A minibinder for a Cystobacterineae plasmid stabilization system protein

An arginine stands out at this binding site, set in a loop where a phenylalanine, a tryptophan and smaller nonpolar side chains of the binder gather around it. The target is a plasmid stabilization system protein from Cystobacterineae, and the binder is a helical minibinder of 72 residues.

Target sequence: MGIRLHRAAEPELLEVIDWYDDQRTGLGDRFSDTVYLAMDSIHAHPDRWPLWPLLHHTPPIRRFLLPEYPFALPYLVRDEDVVVLAVAHLRRKPDYWLPRARSRP

Starting binder: NKLKEEILEAFFEYIEELIEDALENGKITKDQYDDVMWGLDMVDPEADDFDDLENLFVWMMDLYEFIQNLIQ

The two are predicted to dock like this:
Amino acid sequence: MGIRLHRAAEPELLEVIDWYDDQRTGLGDRFSDTVYLAMDSIHAHPDRWPLWPLLHHTPPIRRFLLPEYPFALPYLVRDEDVVVLAVAHLRRKPDYWLPRARSRP
Amino acid sequence: NKLKEEILEAFFEYIEELIEDALENGKITKDQYDDVMWGLDMVDPEADDFDDLENLFVWMMDLYEFIQNLIQ
């Protein structure tokens, strides 16, 4: 079972990395590390994290909240892979990424 | 959505107060405070349209959970 970012999530990650680097050099790398550590946690226990609230979807969509950054990683398990659908800022509408769940990566 | 805007403003003020209190009480470091506050500033919440009050409450629950995890 593999894990990957959805194609549309990659530019979101890069945008946040650039935002943090603009605040202080090196913070983008720390953010990136946090995202990939979160993905490792998801990969190790894909069924452990809470379902996305008030969403009835098949397959189930779950989310991982980053511990020190106001972002969530909504994800689902499709066939043999975990797909992280977004690097979703907590001030954005909670399900703006939902169309990505219907698209194959 | 005058009501949604008032709820958003009050909630963001509350969240910022929780983060300020956490820094003052030594529950988070200055670096953690900066990372959170800079992250929150990245997105203006009025940029997205929230469809109803239930969607707004789900959003507030997630942000509140994030803050609780941060200050634990």

All structures and effects on binding here are computed rather than measured, so they may be mistaken. Each variant makes one swap in the parent, the best binder up to that point.

1. What does E54→F do in the binder's third helix? It is predicted to be highly damaging. The glutamate only grazes target L54, and with phenylalanine the binder has no reliably modelled position on the target. So slight a contact does not explain the result, though losing a negative charge near an arginine-rich site may contribute.

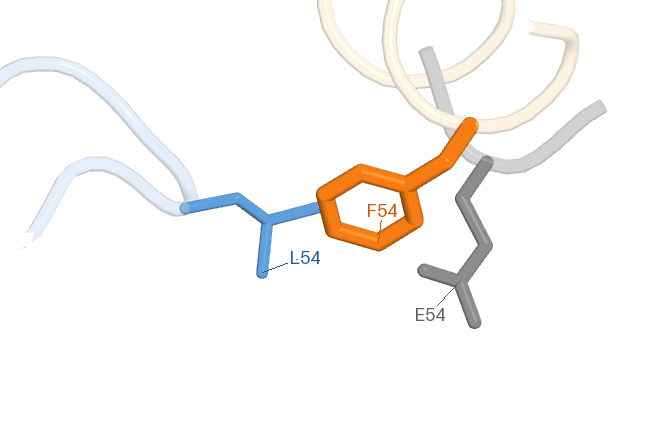
E54→F is laid onto the parent's pose, with the old side chain in gray, the new one in orange and target L54 in blue. The close-ups each come from a single predicted structure, whose polar contacts are dashed; the text goes by what most predictions agree on, which may be fewer bonds.

2. How does F12→L, in the first helix, compare with the parent? The variant is a poorer predicted binder. The parent's ring rests against target R91, the loop arginine, while the variant's placement is uncertain. Leucine is still hydrophobic, but it may be an inadequate substitute for a flat aromatic face beside an arginine.

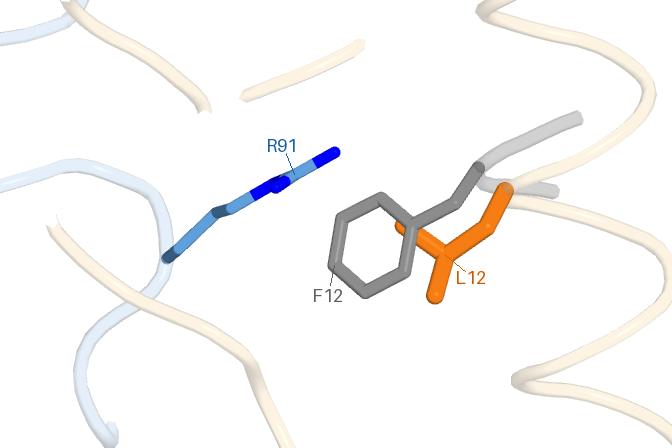
F12→L is shown with target R91.

3. What follows from F66→G in the third helix? The swap is predicted to destabilize the complex severely. F66 lies against target E68, Y69, P70 and L90, and no dependable arrangement emerges without it. Glycine probably leaves this largely nonpolar patch uncovered, and its flexibility may also loosen the helix.

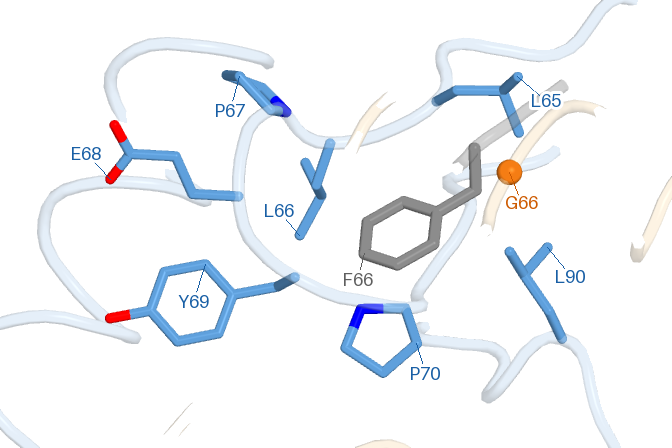
F66→G appears among target L65, L66, P67, E68, Y69, P70 and L90.

4. In the second helix, how does W38→E fare? This is a much poorer predicted binder. The tryptophan covers target Q23 and L27 and has a backbone hydrogen bond with target W19, whereas the variant cannot be placed with confidence. A small, charged glutamate presumably cannot replace that broad ring, even with target R24 nearby.

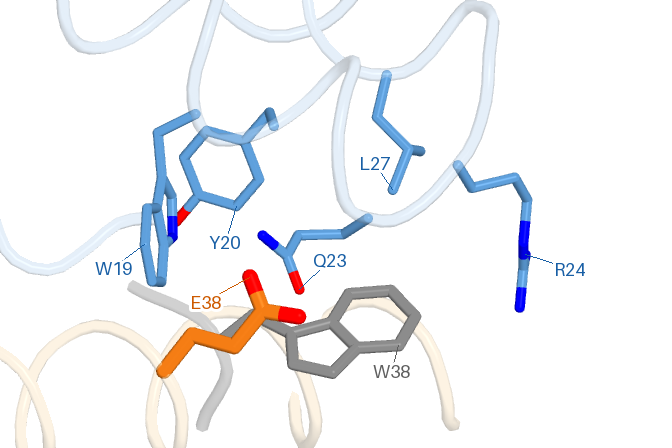
W38→E is overlaid on the parent's pose beside target W19, Y20, Q23, R24 and L27.

5. Does D49→N, in the loop between the second and third helices, make a difference? It is predicted to be very damaging. The aspartate makes only glancing contact with target K93, yet the variant's binding mode is unresolved. Asparagine has nearly the same shape without the charge, so electrostatic attraction or loop structure may be involved. The contacts alone do not settle it.

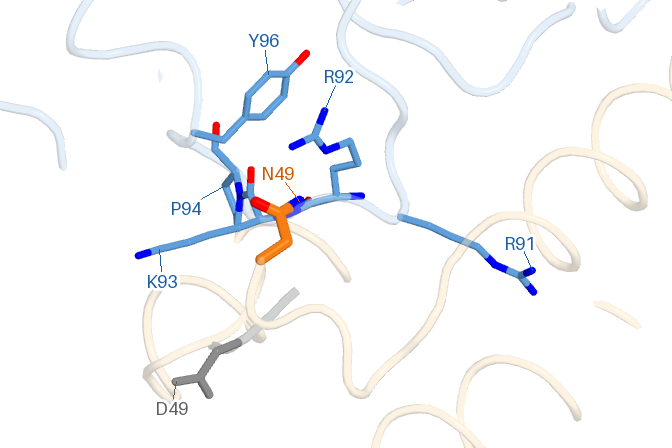
D49→N is set on the parent's pose with target R91, R92, K93, P94 and Y96.

6. What is the effect of D62→G in the third helix? The prediction is a greatly destabilized complex. D62 forms a salt bridge with target R63, and the variant yields no trustworthy pose. Glycine removes charge, side-chain bulk and helix support all at once, so the loss cannot be assigned to the salt bridge alone.

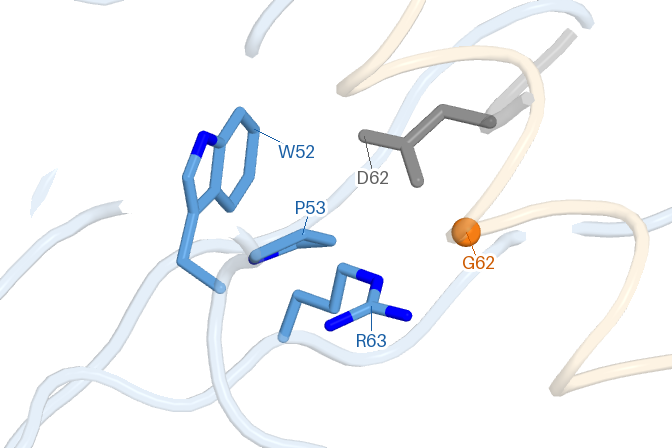
D62→G is drawn with target W52, P53 and R63.

7. One turn earlier in that helix, what comes of V58→M? Predicted binding is far poorer. Valine sits against target P53 and L54, and with methionine the binder's position becomes uncertain. Both side chains are nonpolar, which suggests that the longer one does not fit the space.

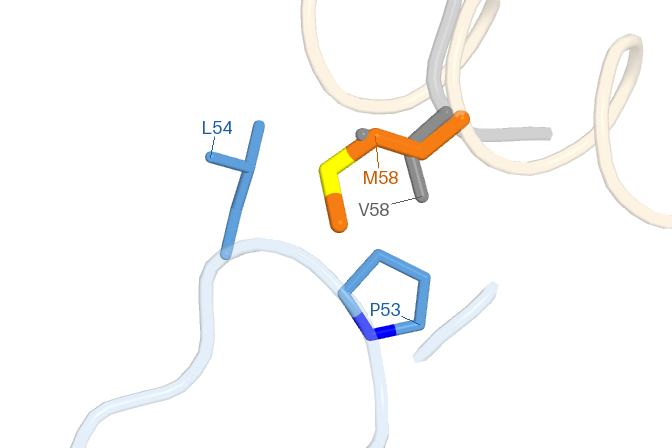
V58→M is superimposed on the parent's pose next to target P53 and L54.

8. How does an aromatic swap at the same position, V58→W, turn out? It is predicted to be severely damaging. No reliable pose shows what replaces valine's contact with target P53 and L54. A large, rigid ring could plausibly hold the helix away from that target loop.

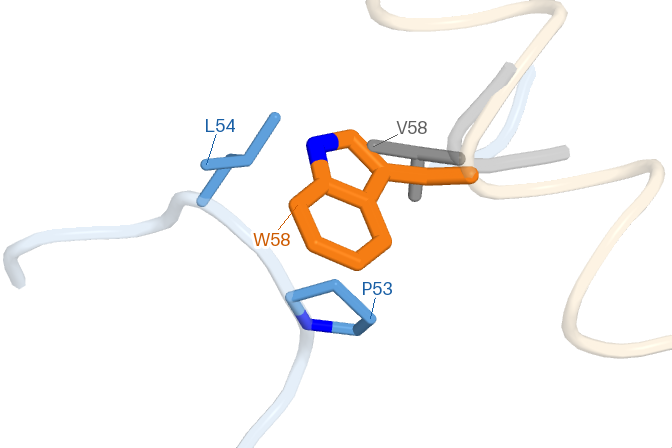
Target P53 and L54 accompany V58→W, laid onto the parent's pose.

9. What about V58→L? This swap is predicted to destabilize the complex strongly. Leucine is only one carbon larger than the valine that meets target P53 and L54, yet the variant has no convincing placement. Methionine, tryptophan and leucine are all bigger than valine and lack its branch next to the backbone, so a compact shape seems to matter here.

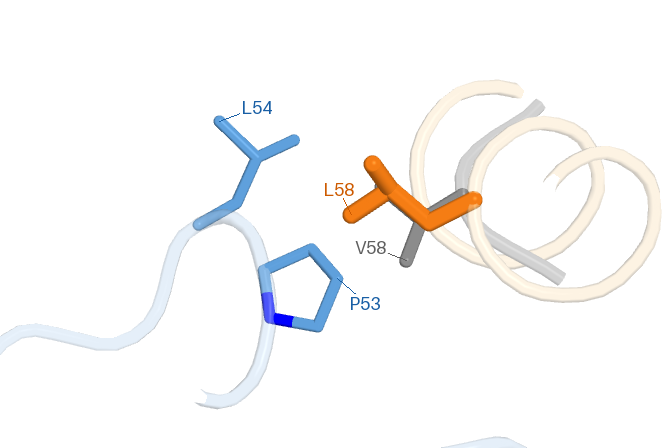
V58→L is placed on the parent's pose beside target P53 and L54.

10. Back in the binder's loop, what does D49→G do? It gives a far poorer predicted binder. The parent's light touch on target K93 again explains little, and the variant's geometry is uncertain. Asparagine and glycine both remove the carboxylate, which points to a role for that group, perhaps in attracting the target's basic loop or organizing the binder's own.

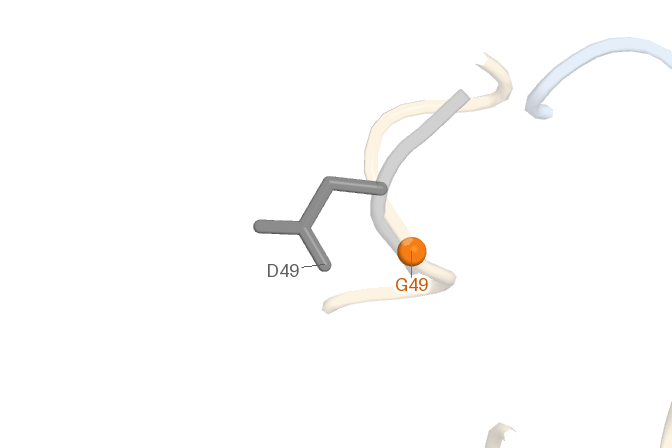
D49→G is shown with no target residue close enough to be drawn.

11. Next door, how does F50→M compare? The swap is predicted to be damaging, and the starting design is still the parent. F50 leans on target P94, while the methionine variant cannot be positioned reliably. Aromatic rings often stack well against proline, and a flexible chain may not reproduce that fit.

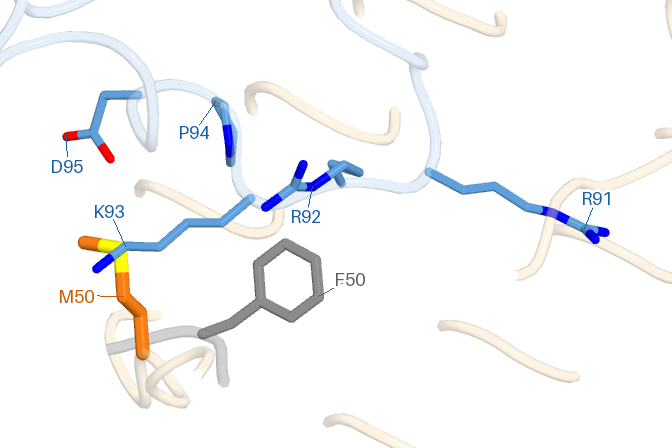
F50→M is overlaid on the parent's pose with target R91, R92, K93, P94 and D95.

12. What happens with D35→I in the second helix? It is predicted to be highly advantageous, and this variant becomes the parent. The aspartate has a salt bridge with target R30 and a hydrogen bond to target Y69. Isoleucine gives up both, keeps the backbone hydrogen bond with target Y20, and nestles against Y20 and L27 as well as Y69. Binder D31 meanwhile picks up a salt bridge with target R30. The likely explanation is that this aromatic and aliphatic pocket suits a hydrocarbon better than a charge that must shed water to enter.

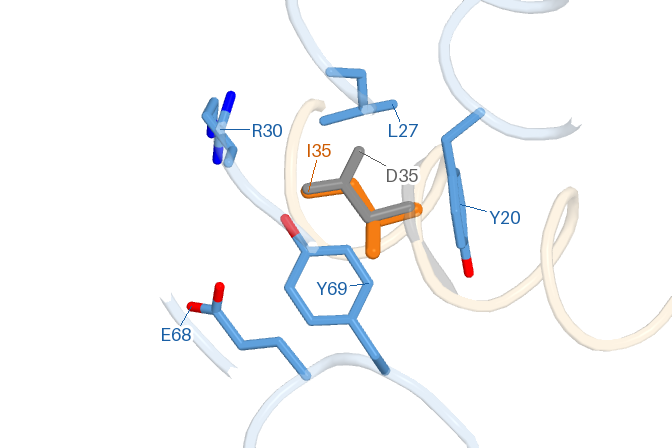
D35→I is shown among target Y20, L27, R30, E68 and Y69.

13. With I35 in place, how does F66→W fare in the third helix? It is a poorer predicted binder than the new parent. Tryptophan retains the contacts with target E68, Y69, P70 and L90, reaches L65, and hydrogen bonds to the target backbone at L66 and Y69. Elsewhere, binder F50 loses contact with target K93. The local gains do not explain the outcome, although the larger ring may shift the binder at a cost to the overall fit.

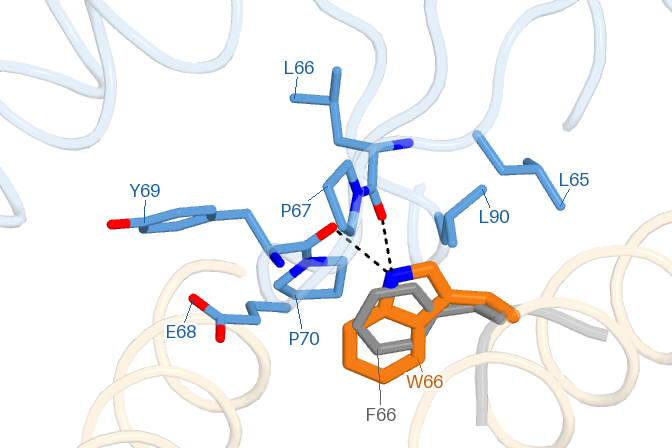
F66→W is drawn with target L65, L66, P67, E68, Y69, P70 and L90.

14. What results from G39→W in the second helix? A large destabilization of the complex is predicted, so glycine stays. G39 has backbone hydrogen bonds with target Y20 and H89. Tryptophan loses the bond with Y20, while touching target P70, F71, H89 and L90 and adding hydrogen bonds to H89 and the P70 backbone. Binder W59 gains contact with target L90, but binder L40 loses its packing against target P70 and R91, as does binder V43 against target R92. The ring appears to act as a wedge where glycine allows a close approach.

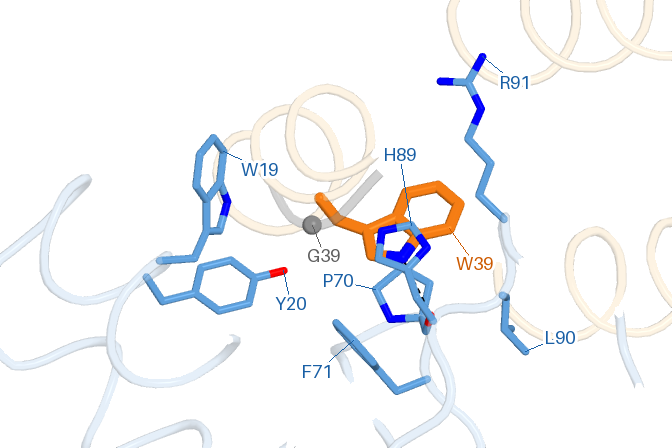
G39→W appears with target W19, Y20, P70, F71, H89, L90 and R91.

15. Near the end of the third helix, does L70→V matter? It is predicted to be tolerated, with no clear change, and the parent keeps its leucine. L70 rests on target E68, whereas valine only brushes target P67 and E68. Binder I35 gains contact with target E68, and binder L63 loses contact with target L90. These shifts may offset one another, or this end of the helix may contribute little.

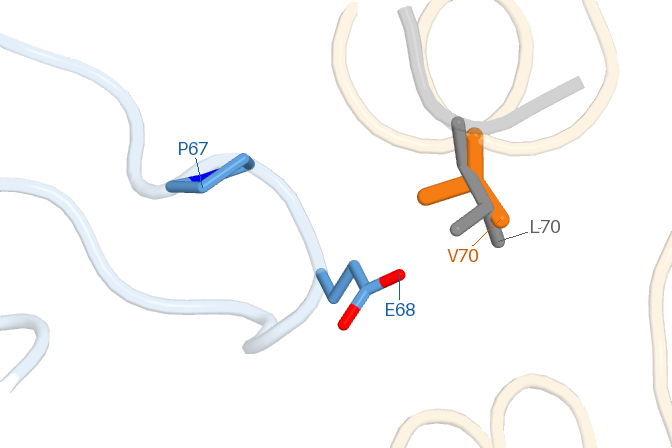
L70→V is shown beside target P67 and E68.

16. What does D62→I do in the third helix? It is predicted to stabilize the complex and is carried forward. The salt bridge with target R63 gives way to nonpolar contact with target W52 and P53. Contacts also form between binder I35 and target E68, binder N55 and target P94, and binder M61 and target P53. Since glycine and isoleucine both remove the charge, their opposite outcomes suggest that this position needs a side chain that engages the target, with hydrophobic contact serving better than the ion pair.

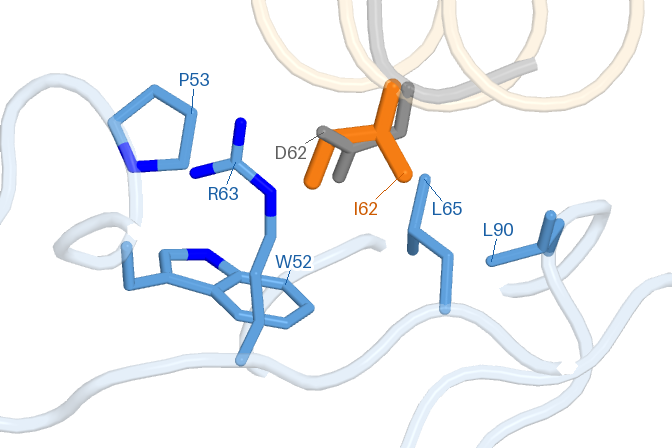
D62→I is drawn among target W52, P53, R63, L65 and L90.

The best design in the series carries D35→I + D62→I. It is a far better predicted binder than the start, and its interface is modelled with confidence.

Final binder: NKLKEEILEAFFEYIEELIEDALENGKITKDQYDIVMWGLDMVDPEADDFDDLENLFVWMMILYEFIQNLIQ

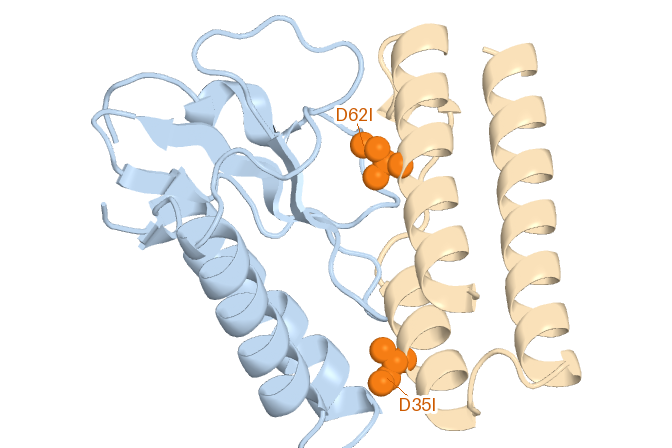
The whole final complex has the target in pale blue and the binder in pale orange, with the side chains that differ from the start as orange spheres.

Against this target, the predictions favor a closely fitted hydrophobic face bordered by acidic residues. They prefer isoleucine to aspartate at binder position 35, against target Y20, L27 and Y69, and at position 62, against target W52 and P53. They also favor keeping the binder's aromatics: F12 on target R91, W38 over target Q23 and L27, F50 on target P94, and F66 by target Y69, P70 and L90. Binder L40, M42, V43 and W59 also line the modelled interface, though no variant tests them.

Around that face, binder D31, D34, D44, D51 and E65 pair with the target's arginines and lysine in the model, and D49 and E54 appear worth keeping despite their modest contacts. The predictions argue against enlarging G39, V58 or F66, and against glycine at 62 or 66. They favor a side chain sized to its space over one that simply touches more of the target.